# Substitutions at the interface of a minibinder and a tetratricopeptide repeat protein

The target was a tetratricopeptide repeat protein from Ignavibacteria.

Target sequence: MNEMLGNQYFIARRFSEACNALEAAYLKNPLNFSIKKKLIICYLQTDQFERAFQSFYELISDNIEIIMNTDMLKDDCPCPEIIDQTIPELKSNSEAELIIKLGILWLYCDLEKSIHYFEKVPKTHQYYQSVNKILQIEKSQQTKRN

Starting binder sequence: NSEADEEAARRIVSQINPFLDRGDEEAAVDVFRHRKHLSPEARSLIIEEMGKRDPRFGERLRQQ

A model of the two together, with the target as the first chain:
Amino acid sequence: MNEMLGNQYFIARRFSEACNALEAAYLKNPLNFSIKKKLIICYLQTDQFERAFQSFYELISDNIEIIMNTDMLKDDCPCPEIIDQTIPELKSNSEAELIIKLGILWLYCDLEKSIHYFEKVPKTHQYYQSVNKILQIEKSQQTKRN
Amino acid sequence: NSEADEEAARRIVSQINPFLDRGDEEAAVDVFRHRKHLSPEARSLIIEEMGKRDPRFGERLRQQ
Repeated sequence: MNEMLGNQYFIARRFSEACNALEAAYLKNPLNFSIKKKLIICYLQTDQFERAFQSFYELISDNIEIIMNTDMLKDDCPCPEIIDQTIPELKSNSEAELIIKLGILWLYCDLEKSIHYFEKVPKTHQYYQSVNKILQIEKSQQTKRN
Repeated sequence: NSEADEEAARRIVSQINPFLDRGDEEAAVDVFRHRKHLSPEARSLIIEEMGKRDPRFGERLRQQ
């Protein structure tokens, strides 16, 4: 019930409603990483950046392929649309949080572009050390895929 | 290709229908409205199919 409802709201881009239902479903099944990868997007879209980053960091540390293997059609991923909306915002306001948001979102679509944005995170940012660990994980995937 | 358009249309219709069944027309519209990447053919197929179910709703989608 909660997972099905959450997935339906996610498809409708009703991210606040999706977040509520998917969190309830995730609490009942915390090994369901399909739910977790959708929650990351919900947190980004509901101004919960710290929860988004923490959830992303945990998921890719556990199994980055869950995000990298996203099927744009089958999963109905909103990431391309959100990226298109975010790039102009970054150009007018160079916030590191927007750079990190793009790094996260691009991993659902394109590993190389995810790496590109994470490499732009300033050394002064509080997440810089965590981003370096993210980059190590992502770059190790480039070696496997090459 | 038109086969990909037909598959995309069937998928989107299947995602709209549960919201209509629950009487949540606004969420049903949101499923369609946020699909900016759909081809004109796929959009037309969705509107046509939804119009068979409910002509007023089909017309509402056309106005999106």

All structures and effects on binding described here are model predictions, and experiments might show otherwise.

## Helix 2 and the adjoining loop

The first step, Glu26→Ile + His34→Tyr in helix 2 of the binder, was expected to reduce affinity greatly. In the starting design, Glu26 had grazed target Arg14, and His34 had rested against target Arg13. The variant could not be placed reliably on the target. Losing an acid near an arginine and enlarging the ring at position 34 were both plausible causes, but their effects could not be separated. The starting design remained the parent sequence, on which the next substitution was made.

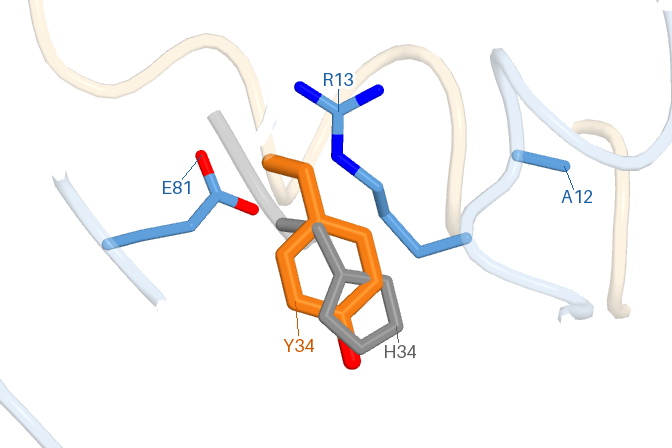
Binder His34→Tyr, with the old side chain in gray, the new one in orange, and target Ala12, Arg13 and Glu81 in blue. Throughout, dashed lines are the polar contacts of just the one model drawn; the description keeps to bonds found in a majority of the models.

Ala27→Leu, in the same helix, was expected to enhance affinity. The alanine had scarcely reached target Ala12 and Arg14, whereas leucine packed against target Tyr9 and Arg14. Its longer nonpolar side chain probably suited the aromatic ring and the aliphatic stem of the arginine. Elsewhere, binder His37 gained packing on target Pro80 and Glu81 and a hydrogen bond to Asp84, while binder Phe19 lost contact with target Tyr9 and Ala12. Leu27 was carried into the parent sequence.

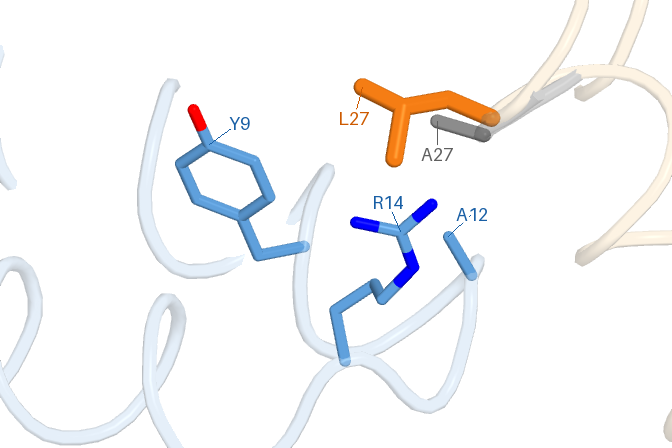
Binder Ala27→Leu beside target Tyr9, Ala12 and Arg14.

In the loop after helix 2, Arg35→Phe + Lys36→Met was expected to reduce affinity sharply. Although it lay near the like charge of target Arg13, binder Arg35 had formed a salt bridge with target Asp76 and a hydrogen bond to the backbone of target Ile11. Binder Lys36 had only brushed target Glu81. No dependable complex emerged, and the pair was dropped. Phenylalanine can make neither of the arginine's polar interactions, which suggested a cause without excluding a cost from the methionine.

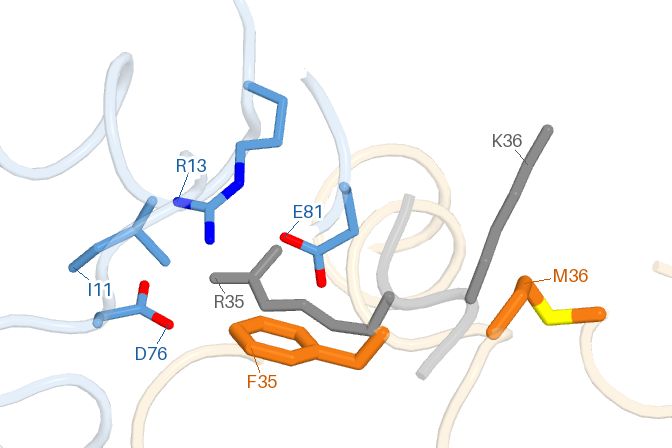
Binder Arg35→Phe + Lys36→Met, laid onto the earlier design's pose, with target Ile11, Arg13, Asp76 and Glu81.

For Asp30→Glu + His34→Leu, the expected result was a large reduction in affinity. Binder Asp30 had packed against target Ala12 and formed a salt bridge with Arg14, while binder His34 had lain on target Arg13. The variant had no well-defined binding mode and was set aside. Glutamate preserves the charge but adds a methylene that may have misplaced it, and branched leucine may have fitted the arginine less well than a flat ring.

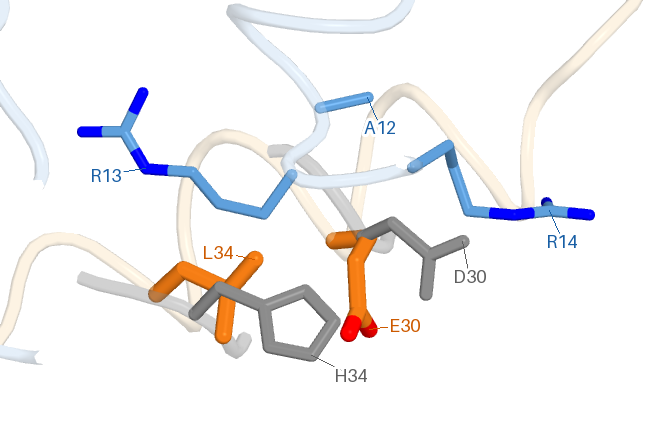
Binder Asp30→Glu + His34→Leu with target Ala12, Arg13 and Arg14.

Asp30→Tyr, made alone, was expected to reduce affinity severely. With the binder's placement uncertain, no contacts could be assigned to the tyrosine. The likely costs were the lost salt bridge to target Arg14 and the bulk of a ring where a short side chain had met target Ala12. Asp30 was retained.

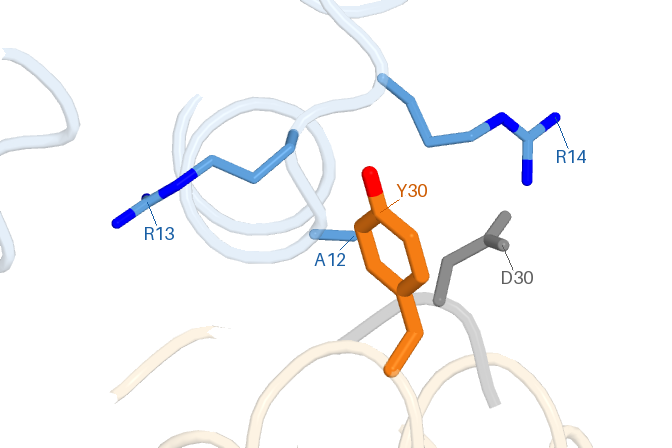
Binder Asp30→Tyr near target Ala12, Arg13 and Arg14.

## Contacts around target Gln8, Ile11 and Arg13

In helix 1 of the binder, Phe19→His was expected to reduce affinity substantially. Phe19 had packed against target Gln8 in the parent sequence, but the histidine variant gave no trustworthy complex and was discarded. Histidine is also aromatic, so the result suggested that the greater size or hydrophobicity of phenylalanine mattered.

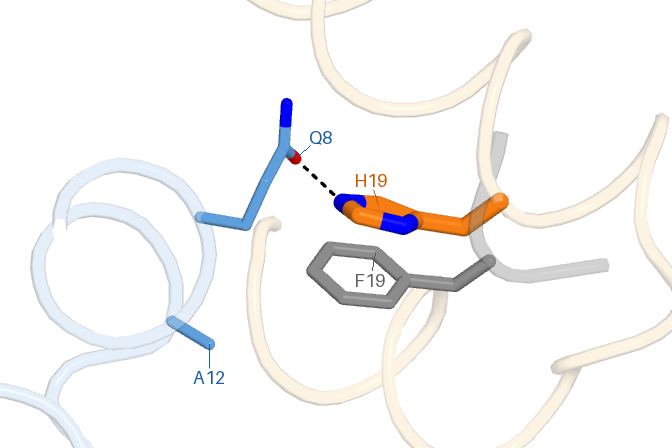
Binder Phe19→His with target Gln8 and Ala12.

The next step combined Arg22→Gln + His34→Phe, and affinity was expected to be much reduced. Binder Arg22, in helix 1, had hydrogen-bonded to target Gln8, and binder His34 had contacted target Arg13. What replaced these contacts could not be established. Glutamine can form hydrogen bonds but may have been too short, while phenylalanine lacks the polar nitrogens of histidine. Neither substitution was tested alone, and neither was kept.

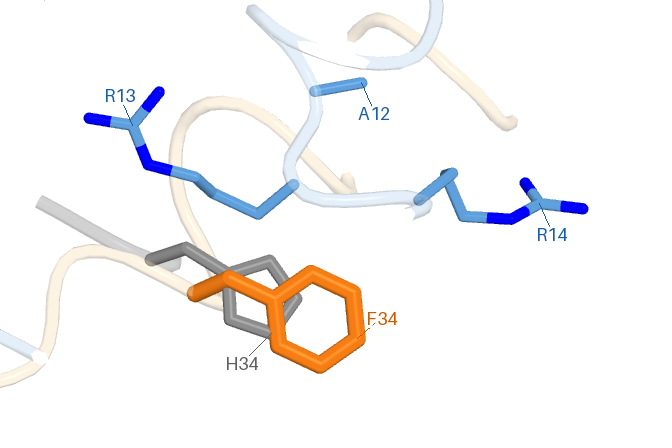
Binder His34→Phe with target Ala12, Arg13 and Arg14.

With Arg35→His, a steep reduction in affinity was expected, so the parent sequence stood. The variant could not be positioned with confidence. Histidine is shorter than arginine and mostly uncharged at neutral pH, making it an unlikely replacement in the bonds to target Asp76 and the Ile11 backbone.

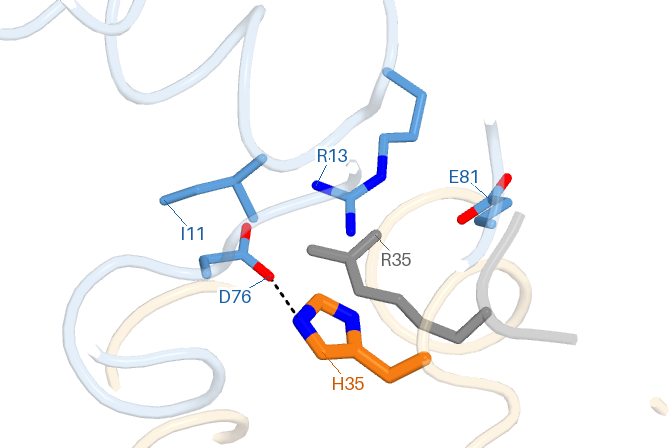
Binder Arg35→His among target Ile11, Arg13, Asp76 and Glu81.

At the same position, Arg35→Leu was expected to reduce affinity greatly. It gave no reliable pose and was not adopted. Leucine removed the positive charge near target Arg13, but also any side-chain bonding to target Asp76 or Ile11. Together, the two single substitutions implied that the arginine's polar contacts outweighed the nearby repulsion.

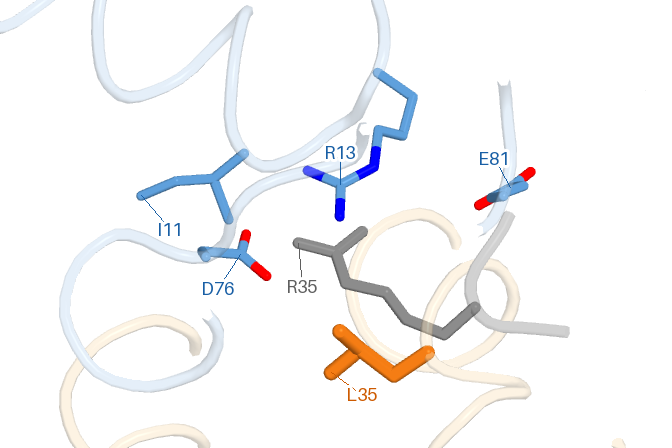
Binder Arg35→Leu among target Ile11, Arg13, Asp76 and Glu81.

Back in helix 1, Phe19→Glu was expected to reduce affinity by a wide margin. The ring that had lain against target Gln8 gave way to a flexible acid, and the arrangement of the complex became uncertain. As with histidine, the result was consistent with a need for a large nonpolar surface here. Phe19 stayed.

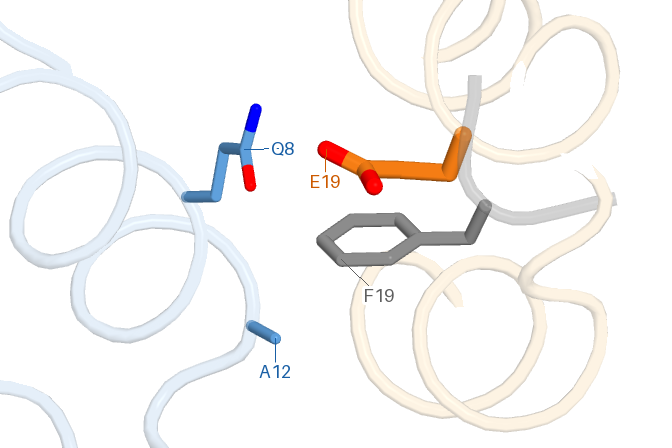
Binder Phe19→Glu with target Gln8 and Ala12.

His34→Gly on its own was expected to reduce affinity, although less drastically than the pairs that had altered this position. Where histidine had packed against target Arg13, glycine made only glancing contact with target Arg13 and Glu81. The lost packing, perhaps together with glycine's low helix propensity, could account for the decline. The parent sequence was unchanged.

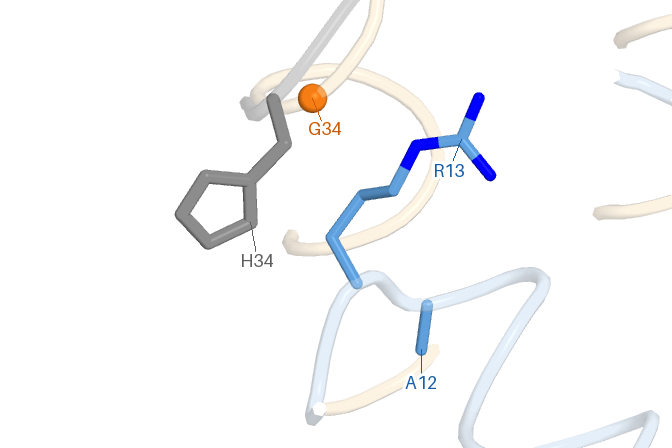
Binder His34→Gly beside target Ala12 and Arg13.

## Target Leu73 to Glu81 and the neighbouring surface

Arg11→His + His34→Gly was expected to enhance affinity. In the parent sequence, Arg11 of binder helix 1 had only skimmed target Leu73. His11 packed against target Leu73 and Lys74 and hydrogen-bonded to both the Leu73 backbone and Asp76, while Gly34 again made marginal contact with target Arg13 and Glu81. More of helix 1 also engaged: binder Glu7 formed a salt bridge with target Lys74, and binder Ala8 and Ile12 met target Leu73. Binder Leu27, however, lost its contact with target Tyr9.

Because the glycine alone had been unfavorable in the same parent sequence, the gain was best attributed to His11, whose compact ring may have let the helix settle closer to the target. Whether glycine helped in this new setting was not tested. Both substitutions were carried forward.

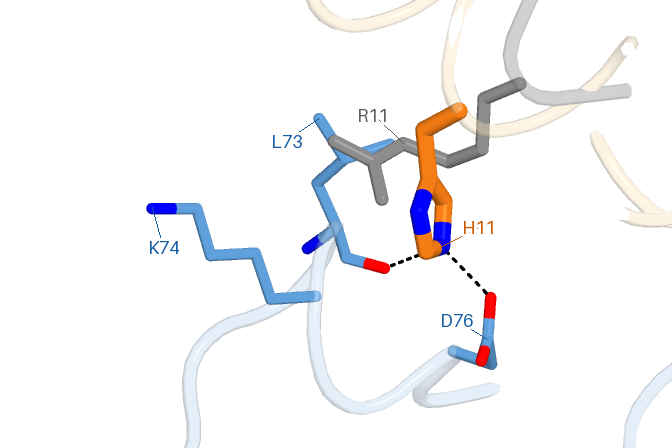
Binder Arg11→His with target Leu73, Lys74 and Asp76.

Asp30→Leu + Arg35→Glu was expected to reduce affinity heavily relative to the new parent sequence. The pair removed the binder's partners for the salt bridges to target Arg14 and Asp76, and no credible pose was found. Glutamate at position 35 might have attracted target Arg13, but might equally have been repelled by Asp76. Both original residues were kept.

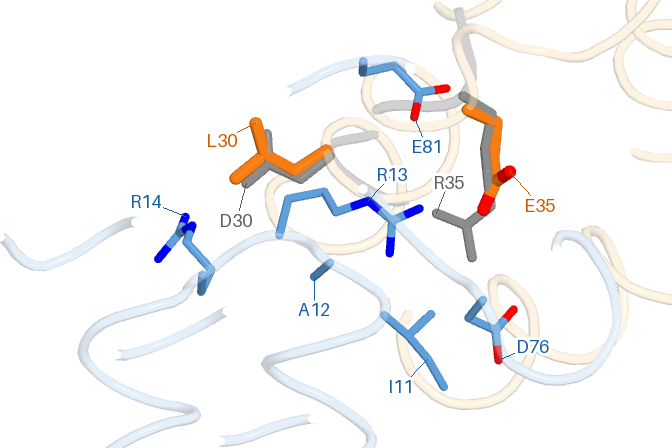
Binder Asp30→Leu + Arg35→Glu, laid onto the earlier design's pose, with target Ile11, Ala12, Arg13, Arg14, Asp76 and Glu81.

For Glu7→Pro + Lys36→Gln, affinity was expected to be sharply reduced. Binder Pro7 merely brushed target Leu73 where glutamate had paired with target Lys74, and binder Ala8 and Ile12 lost their packing on Leu73, possibly because proline disturbed the helix. Binder Lys36 had by this stage packed against target Glu81 and hydrogen-bonded to it through the backbone, whereas Gln36 made no lasting contact. With two regions affected, neither substitution could be blamed alone, and the pair was rejected.

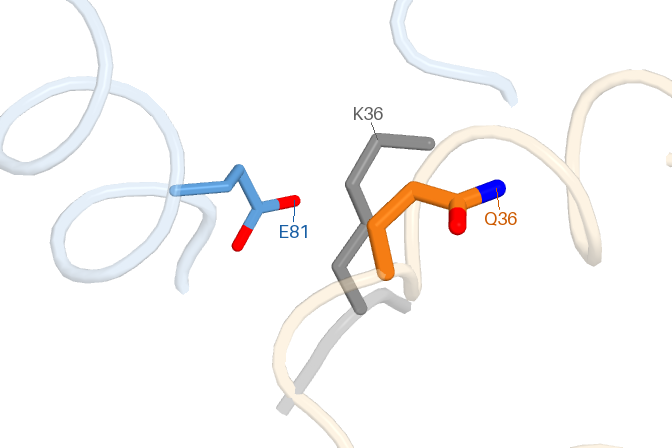
Binder Lys36→Gln near target Glu81.

Leu27→Phe + Lys36→Met was expected to reduce affinity greatly, a result the contacts did little to explain. Binder Phe27 kept leucine's packing on target Arg14 and added Tyr9, and binder Met36 preserved both interactions with target Glu81. Only the contact between binder Ile12 and target Leu73 disappeared. An oversized ring or the loss of positive charge near Glu81 might have contributed. The parent sequence was retained.

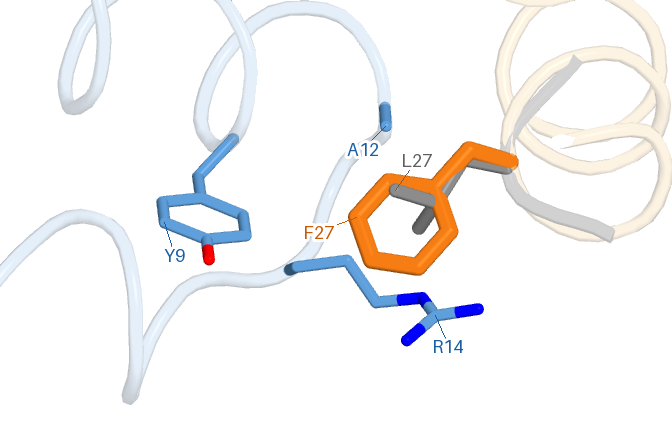
Binder Leu27→Phe with target Tyr9, Ala12 and Arg14.

## Positions outside the contact surface

Asp24→Gln, in the loop between binder helices 1 and 2, was expected to enhance affinity. Neither residue touched the target consistently, and the one change noted elsewhere was that binder Ile12 no longer packed against target Leu73. The contacts therefore did not explain the gain, although an indirect effect of charge or loop conformation was possible. Gln24 entered the parent sequence.

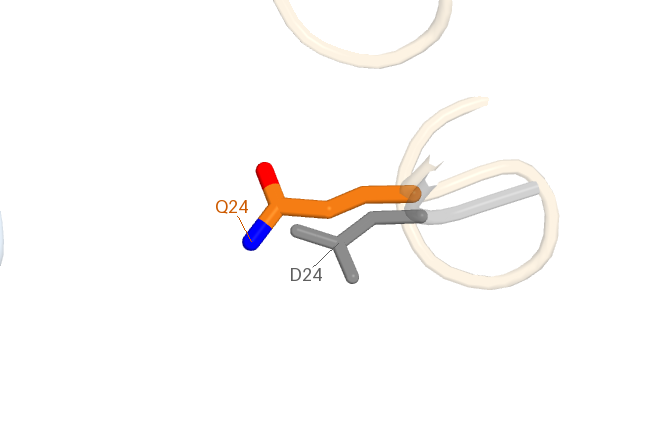
Binder Asp24→Gln, with no target residue close enough to be drawn.

Met50→Ile, in binder helix 3, was expected to leave affinity essentially unchanged. One hydrophobic side chain replaced another, and neither made persistent contact with the target. The substitution was not carried forward.

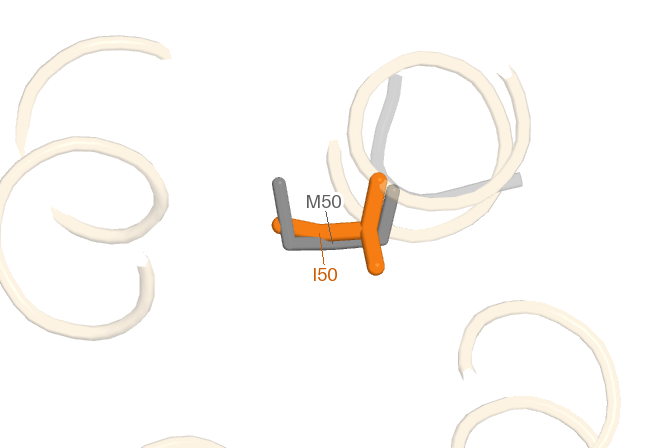
Binder Met50→Ile, with no target residue near enough to appear.

## The interface as a whole

The best design carried Arg11→His + Asp24→Gln + Ala27→Leu + His34→Gly. Together these substitutions were expected to enhance affinity greatly over the starting design, and the interface was predicted with confidence.

Final binder sequence: NSEADEEAARHIVSQINPFLDRGQEELAVDVFRGRKHLSPEARSLIIEEMGKRDPRFGERLRQQ

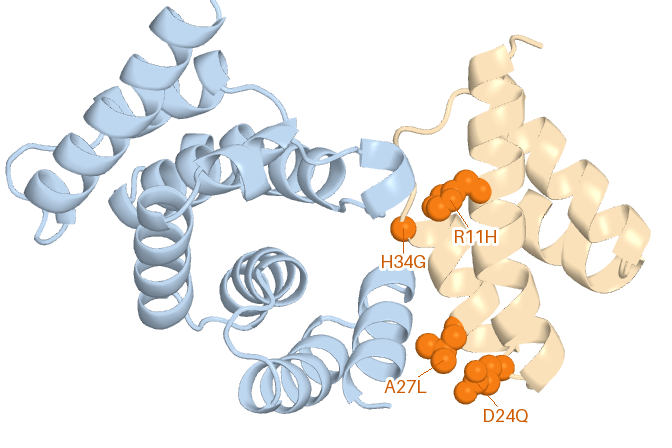
The whole final complex, with the target in pale blue, the binder in pale orange, and the side chains that differ from the start as orange spheres.

The predictions favored a binder with two charged anchors: a short acid at position 30 for target Arg14, and arginine at position 35 for target Asp76. Around these they favored nonpolar packing, with phenylalanine at position 19 against target Gln8 and leucine at position 27 against target Arg14. Binder Gln15 and Val31 also covered target Ile11, although neither was varied, and binder Arg22 hydrogen-bonded to target Gln8.

Toward target Leu73 and Asp76, the preferred residue at binder position 11 was histidine, a compact side chain able both to pack and to form hydrogen bonds, with Ala8 also resting on Leu73. In the binder loop, Lys36 and His37 engaged the target's Pro80, Glu81 and Asp84 patch. Glutamine was favored over aspartate at position 24 for no evident structural reason, whereas Gly34 had no demonstrated merit of its own.

The predictions argued against replacing either charged anchor, putting a polar residue at position 19, or removing the side chain at position 34 in isolation. They also suggested caution over replacing Glu7, Arg22, Glu26 or Lys36, enlarging Leu27, or placing a bulky hydrophobic residue at position 34, although that evidence came only from paired substitutions.